Side-chain replacements in a minibinder against a carrier domain-containing protein

The target is a carrier domain-containing protein from the Terrabacteria group.

Target sequence: MLDEIIGLLRENVDELEDVTLDADTSLIASGYMDSYEVVTLLMKLEQAFSISIDLDDLSLEDFETPGRIVSMVEGKRGN

Starting binder sequence: SIIEEIAELIEYLEEQFEKYQEEEELEEEELKLEKIKRLSSSSSRSSSNLEFILDMLKELARRVKRRIRARQ

Predicted complex (target, then binder):
Amino acid sequence: MLDEIIGLLRENVDELEDVTLDADTSLIASGYMDSYEVVTLLMKLEQAFSISIDLDDLSLEDFETPGRIVSMVEGKRGN
Amino acid sequence: SIIEEIAELIEYLEEQFEKYQEEEELEEEELKLEKIKRLSSSSSRSSSNLEFILDMLKELARRVKRRIRARQ
């Protein structure tokens, strides 16, 4: 799943195209992602993993690193 | 107020999508507006959630305005 999340990030965030991404790479504090990319990523995550995400289930910190995103997605799938 | 800013941005975006109806360049932005509206209605109205929604709308509006200008 981590590789899938990293792929989605590279496809949807231009600034990450040439960045080495791992589970701990800072995405929000680094300035790579803003609210527009978060909306895009939410839509792609819901589509790719057949889940539904709302703001009461997450915070901006959940998008801070790819590892945090994986944890959030796995939590939604494990319903 | 933040609620008024949110309403103003949604109104602006809806006016642009109606004016440029069927414009292929704006289809993704329209879908993103609908996603933002669903997030707003499904989530509590805490100040952190409202600020998140406002940020999403501000960035969406910037992108829509840029695409309209590029078309002209």
């Amino acid at each position: 799943m981590l590789d899938e999340i990293i792929g989605l990030l590279r496809e949807n965030v231009d600034e990450l195209e040439d960045v080495t991404l791992d589970a701990d790479t800072s995405l929000i504090a680094s300035g790579y992602m803003d609210s527009y990319e978060v909306v895009t990523l939410l839509m792609k995550l819901e589509q790719a993993f057949s889940i539904s995400i709302d703001l009461d289930d997450l915070s901006l910190e959940d998008f801070e690193t790819p590892g945090r995103i994986v944890s959030m997605v796995e939590g939604k799938r494990g319903n | 107020s933040i609620i008024e800013e949110i309403a103003e941005l949604i109104e602006y975006l809806e006016e642009q999508f109606e004016k440029y109806q069927e414009e292929e360049e704006l289809e993704e932005e329209e879908l993103k507006l609908e996603k933002i509206k669903r997030l707003s209605s499904s989530s509590s109205r805490s100040s952190s959630n409202l600020e998140f929604i406002l940020d999403m709308l501000k960035e969406l509006a910037r992108r829509v305005k840029r695409r309209i200008r590029a078309r002209q």

All structures and binding outcomes described here are computational predictions, not measurements.

Round 1. K35→Y replaces a lysine in binder helix 2 that rests against target M43 and forms a salt bridge with target E46. When it is introduced into the starting design, predicted binding improves. The tyrosine lies against target L42, M43 and E46 and hydrogen-bonds to E46, so it probably covers more nonpolar surface while still giving the acid a polar partner. This variant becomes the parent, the design on which replacements are made.

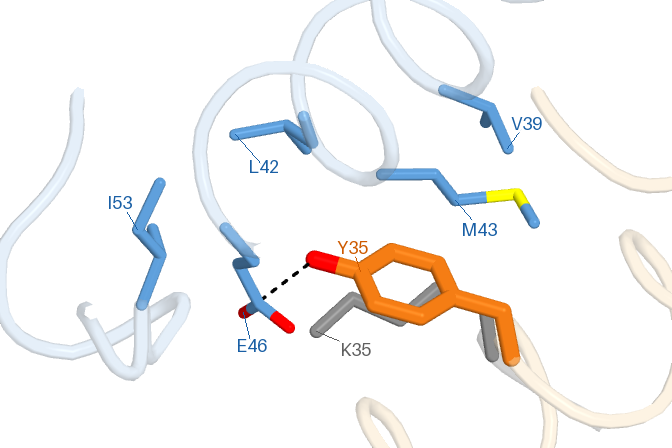
Binder K35→Y, with the old side chain in gray, the new one in orange, and target V39, L42, M43, E46 and I53 in blue. Throughout, dashed lines are the polar contacts of just the one model drawn; only those that persist from model to model count as bonds in the text.

Round 2. R63→E reverses the charge of a binder helix 3 arginine that touches target Y36 and pairs with target E37. Predicted binding strength is lower than for the parent. The glutamate still touches Y36, but the salt bridge is gone, and binder F52, E59 and L60 lose some packing. A negative charge probably fits poorly near target D34 and E37.

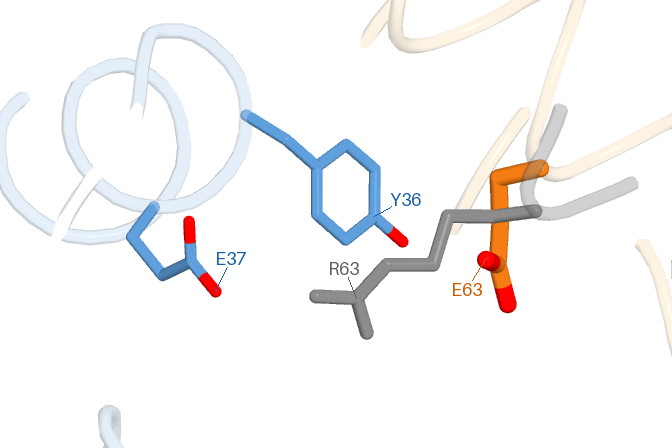
Binder R63→E beside target Y36 and E37.

Round 3. D55→F replaces an aspartate in binder helix 3 that touches and hydrogen-bonds to target S35. It is expected to weaken binding greatly. The variant cannot be placed reliably on the target, so its contacts are unknown. Phenylalanine cannot make the side-chain hydrogen bond and may be too bulky for this polar site.

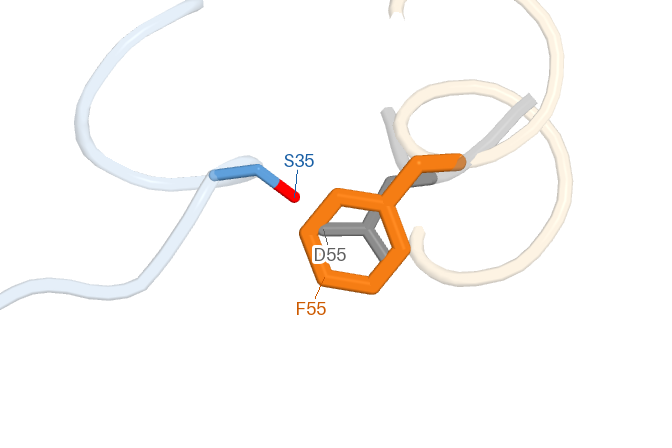
Binder D55→F beside target S35.

Round 4. L60→V shortens a binder helix 3 side chain that leans on target Y36. The predicted effect on binding is about neutral, and the parent is kept. Valine still reaches Y36, which may be enough here, although binder D55 loses its hydrogen bond and packing with target S35.

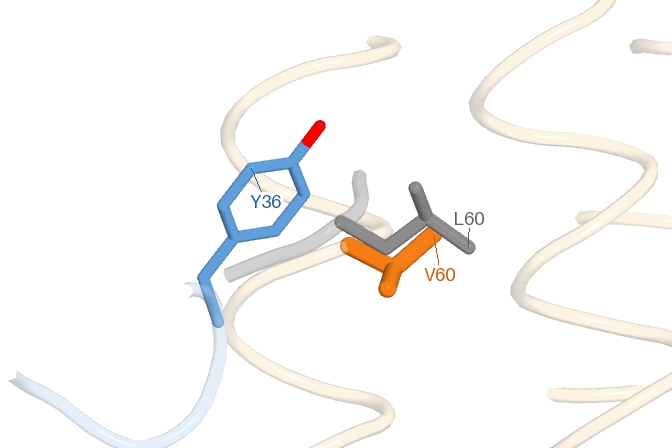
Binder L60→V beside target Y36.

Round 5. I36→R replaces an isoleucine in binder helix 2 that sits against target V39. The variant's computed affinity, compared with that of the parent, is far lower. No dependable bound arrangement emerges. A long, charged side chain is probably hard to accommodate at this hydrophobic contact.

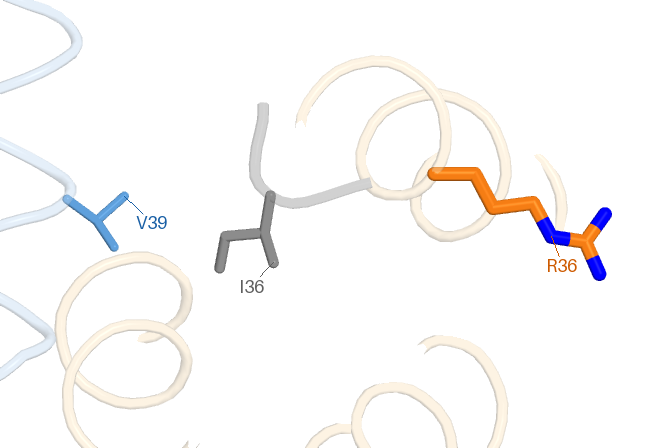
Binder I36→R near target V39, with the variant laid onto the parent's pose.

Round 6. F52→M removes a ring in binder helix 3 that contacts target V38, L55 and L60. If the binder undergoes this replacement, the complex is predicted to form about as readily, and the parent is kept. Methionine meets target L55, L58 and S59, while binder L39 loses contact with target L55. The flexible chain appears to exchange one set of contacts for a comparable one.

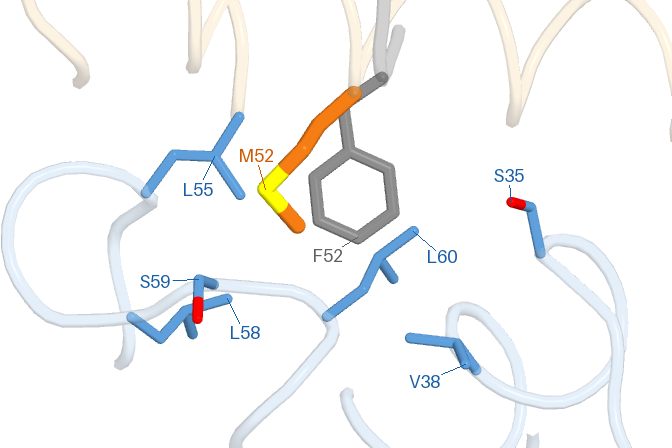
Binder F52→M among target S35, V38, L55, L58, S59 and L60.

Round 7. S44→K replaces a serine in the loop between binder helices 2 and 3, which hydrogen-bonds to target D56 through both backbone and side chain. When it is introduced into the parent, predicted binding improves greatly. Lysine keeps the backbone bond and lies against D56, and binder F52 now reaches target F63. Binder K32 and S43 stop packing against target M43 and L55, respectively, and binder R38 loses a salt bridge with target E46. Positive charge may suit this acidic target loop, although the lysine forms no modelled salt bridge. The replacement is carried forward.

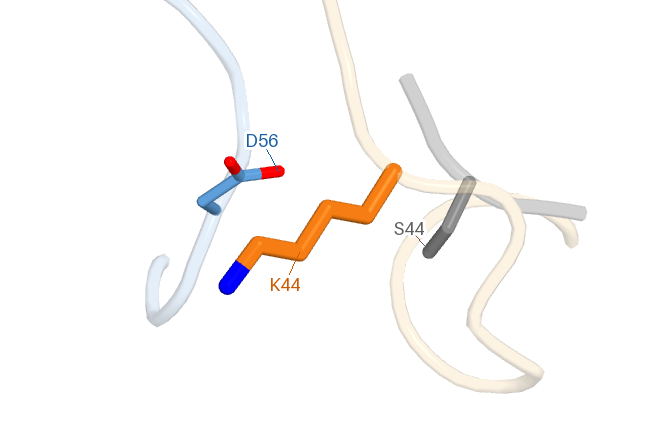
Binder S44→K beside target D56.

Round 8. N49→T alters a binder helix 3 residue that touches target L55 and hydrogen-bonds to target D56. Modelled binding strength falls below the parent's. Threonine retains the L55 contact but not the bond. Binder S43 also loses its hydrogen bond to the target L55 backbone, although binder M56 gains contact with L55. The shorter, branched side chain probably cannot reach D56.

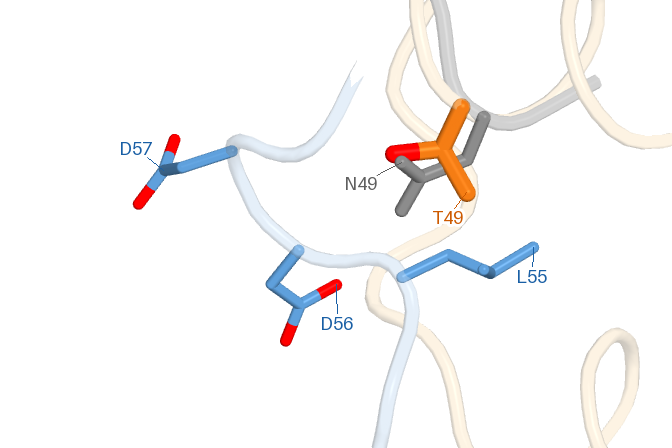
Binder N49→T with target L55, D56 and D57.

Round 9. M56→F replaces a methionine in binder helix 3 that rests on target V39. It is expected to weaken binding substantially. The ring contacts target Y36 and V39, but binder E29 loses its hydrogen bond to Y36, and binder K32 no longer packs against either residue. New contacts elsewhere, including a salt bridge from binder E28 to target K44, do not compensate. The rigid ring may push helix 2 out of position.

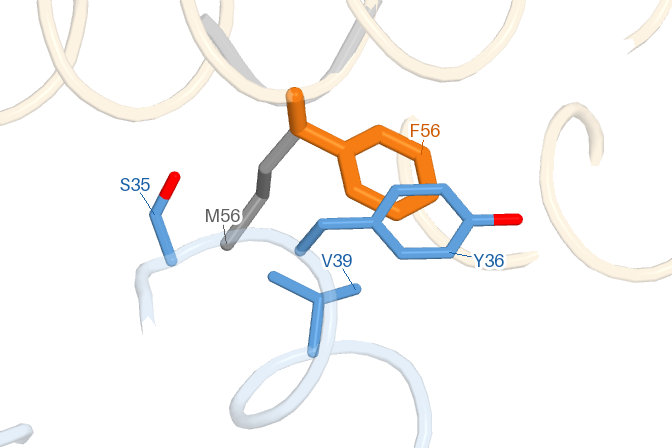
Binder M56→F with target S35, Y36 and V39, the parent being laid onto the variant's pose.

Round 10. F52→L replaces the binder helix 3 ring, which in this parent contacts target V38, L55, L58, S59, L60 and F63. The predicted effect on binding is detrimental. Leucine touches only target L60, although binder S43 regains its packing against target L55. Since methionine is tolerated in an earlier parent, reach may matter more here than aromaticity.

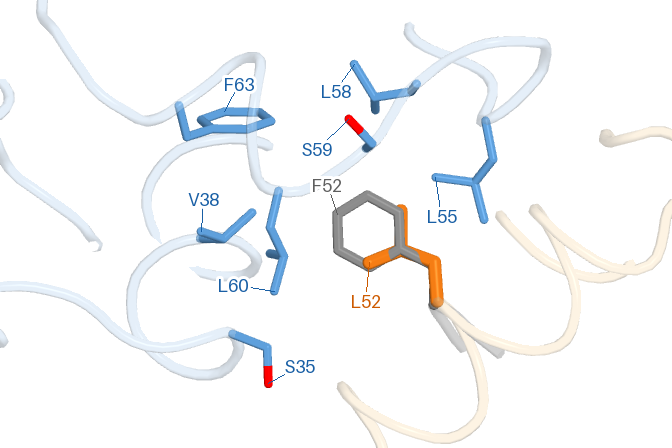
Binder F52→L among target S35, V38, L55, L58, S59, L60 and F63.

Round 11. L60→I moves the branch point of the binder helix 3 leucine that contacts target Y36. The variant's predicted affinity is lower than the parent's. Isoleucine keeps that contact, while binder D55 loses its hydrogen bond and packing with target S35. Valine shows the same losses without a penalty in an earlier parent, so the contacts alone do not explain the decline.

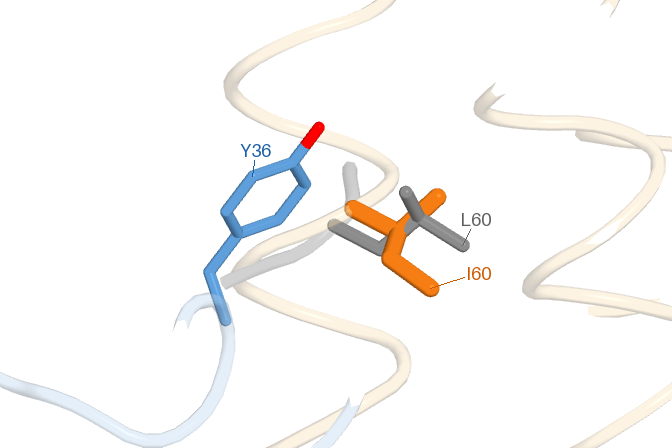
Binder L60→I beside target Y36.

Round 12. E29→Y replaces a glutamate in binder helix 2 that hydrogen-bonds to target Y36. If the binder undergoes this replacement, the complex is predicted to form more readily. The new tyrosine packs against Y36 in place of the bond, and binder M56 gains contact with target L55. Contact between two rings may be worth more than a hydrogen bond that competes with water. This variant becomes the parent.

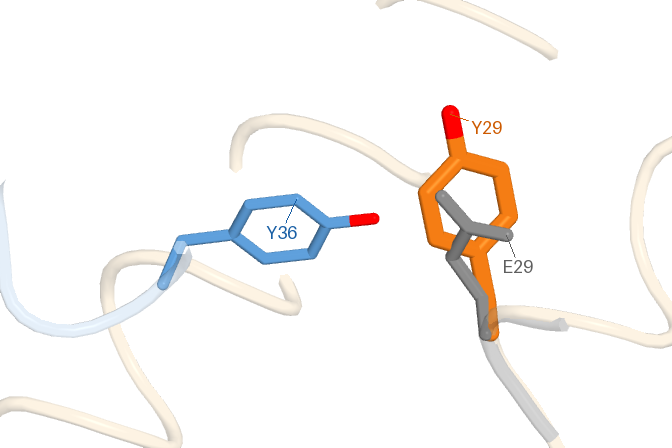
Binder E29→Y beside target Y36.

Round 13. L60→H puts a polar ring in binder helix 3 where leucine meets target Y36. When it is introduced into the parent, predicted binding declines sharply. Histidine touches and hydrogen-bonds to Y36, but binder Y29 and K32 lose their contacts with that residue. The contacts gained elsewhere match those seen with M56→F, suggesting a similar unfavorable shift of helix 2.

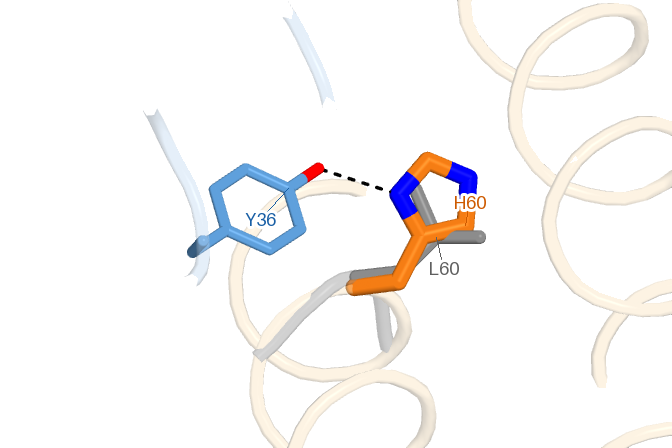
Binder L60→H beside target Y36, with the parent laid onto the variant's pose.

Round 14. L39→A trims a binder helix 2 leucine that lies against target L55. Computed binding strength is far lower than for the parent. Alanine touches target D54 and L55 and forms a backbone-to-backbone hydrogen bond with L55. However, binder S43 and K44 lose their hydrogen bonds to the target loop, and binder Y35 switches its bond from target E46 to the backbone of target I53. Leucine's bulk may set the spacing that the original bonds require.

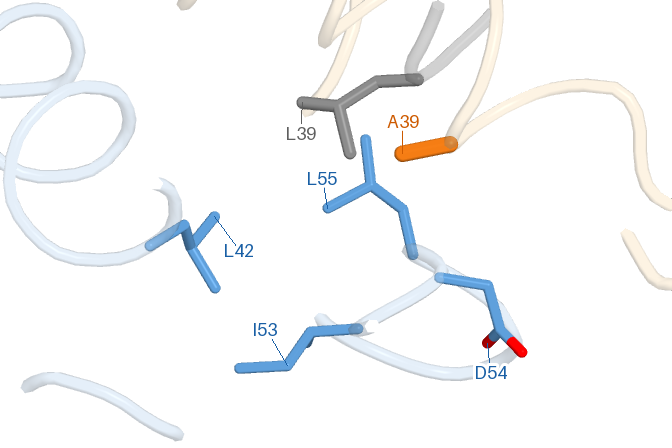
Binder L39→A with target L42, I53, D54 and L55.

Round 15. E34→Q removes a charge from a binder helix 2 position with no consistent target contact. It is expected to leave binding essentially as is, and the parent is kept. Glutamine also stays clear of the target, which probably explains the tolerance, although binder M56 loses contact with target L55.

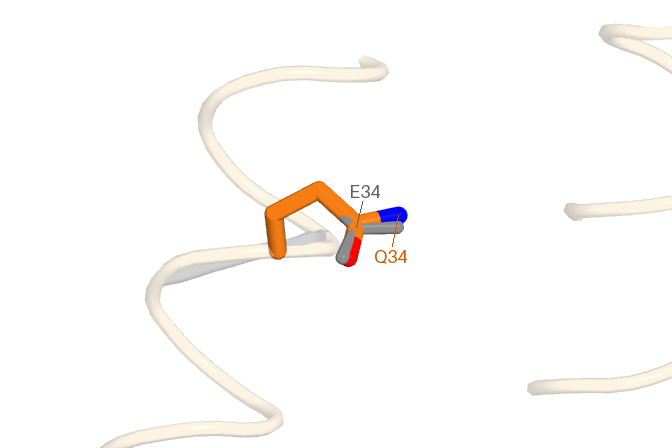
Binder E34→Q, with no target residue near enough to be drawn.

Round 16. L31→A shortens a binder helix 2 leucine that only grazes target M43. The predicted effect on binding is about neutral, and the parent is kept. Alanine makes similarly marginal contact, suggesting that this position contributes little to the interface.

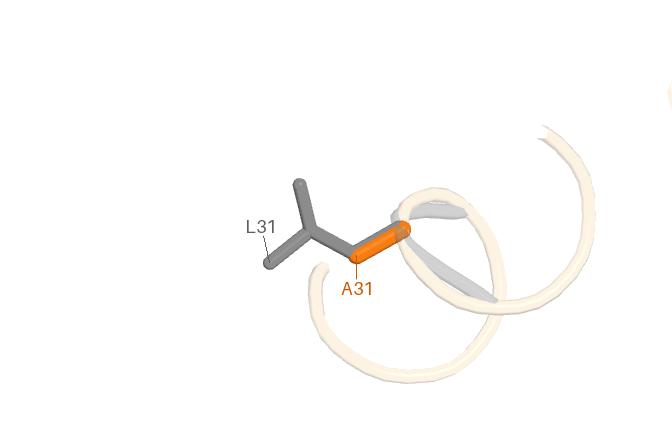
Binder L31→A, with no target residue near enough to be drawn.

The best design overall is that of round 12, carrying E29→Y + K35→Y + S44→K. It is predicted to bind far better than the starting design, and its interface is modelled with confidence.

Final binder sequence: SIIEEIAELIEYLEEQFEKYQEEEELEEYELKLEYIKRLSSSSKRSSSNLEFILDMLKELARRVKRRIRARQ

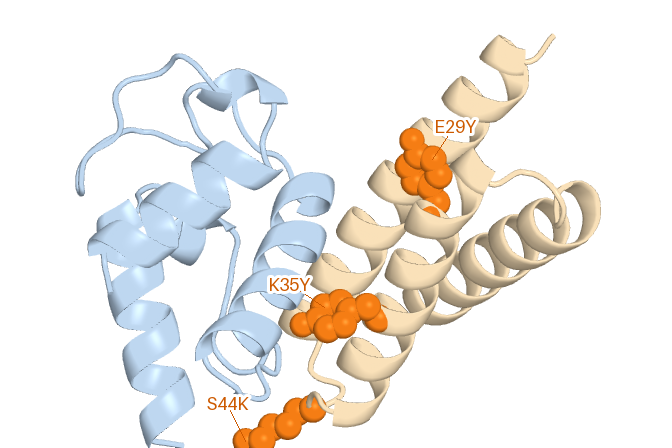
The final complex, with the target in pale blue, the binder in pale orange and the side chains from E29→Y + K35→Y + S44→K as orange spheres.

Along the target helix that runs from S35 to E46, the predictions favor tyrosine at binder position 29, against target Y36, and at position 35, over target L42, M43 and E46. They also favor nonpolar side chains of the right shape, with binder I36 and M56 on target V39 and binder L60 on target Y36. Polar contacts accompany this packing: binder K32 hydrogen-bonds to target Y36 and T40, binder D55 bonds to target S35, and binder R63 pairs with target D34 and E37.

Along the acidic target loop, the predictions favor surrounding target L55 with binder L39, I53 and a long hydrophobic side chain at position 52, where methionine can stand in for phenylalanine but leucine falls short. Binder S43 and N49 supply hydrogen bonds to this loop, and lysine is preferred over serine at binder position 44, beside target D56.

In the binder, the predictions argue against arginine at position 36, alanine at 39, threonine at 49, phenylalanine at 55 or 56, isoleucine or histidine at 60, and a negative charge at 63. Positions 31 and 34 tolerate the replacements tried. A new contact is not in itself a gain: the predictions disfavor those that come at the cost of binder K32's packing on target Y36 or the hydrogen bonds from binder S43 and K44 to the target loop.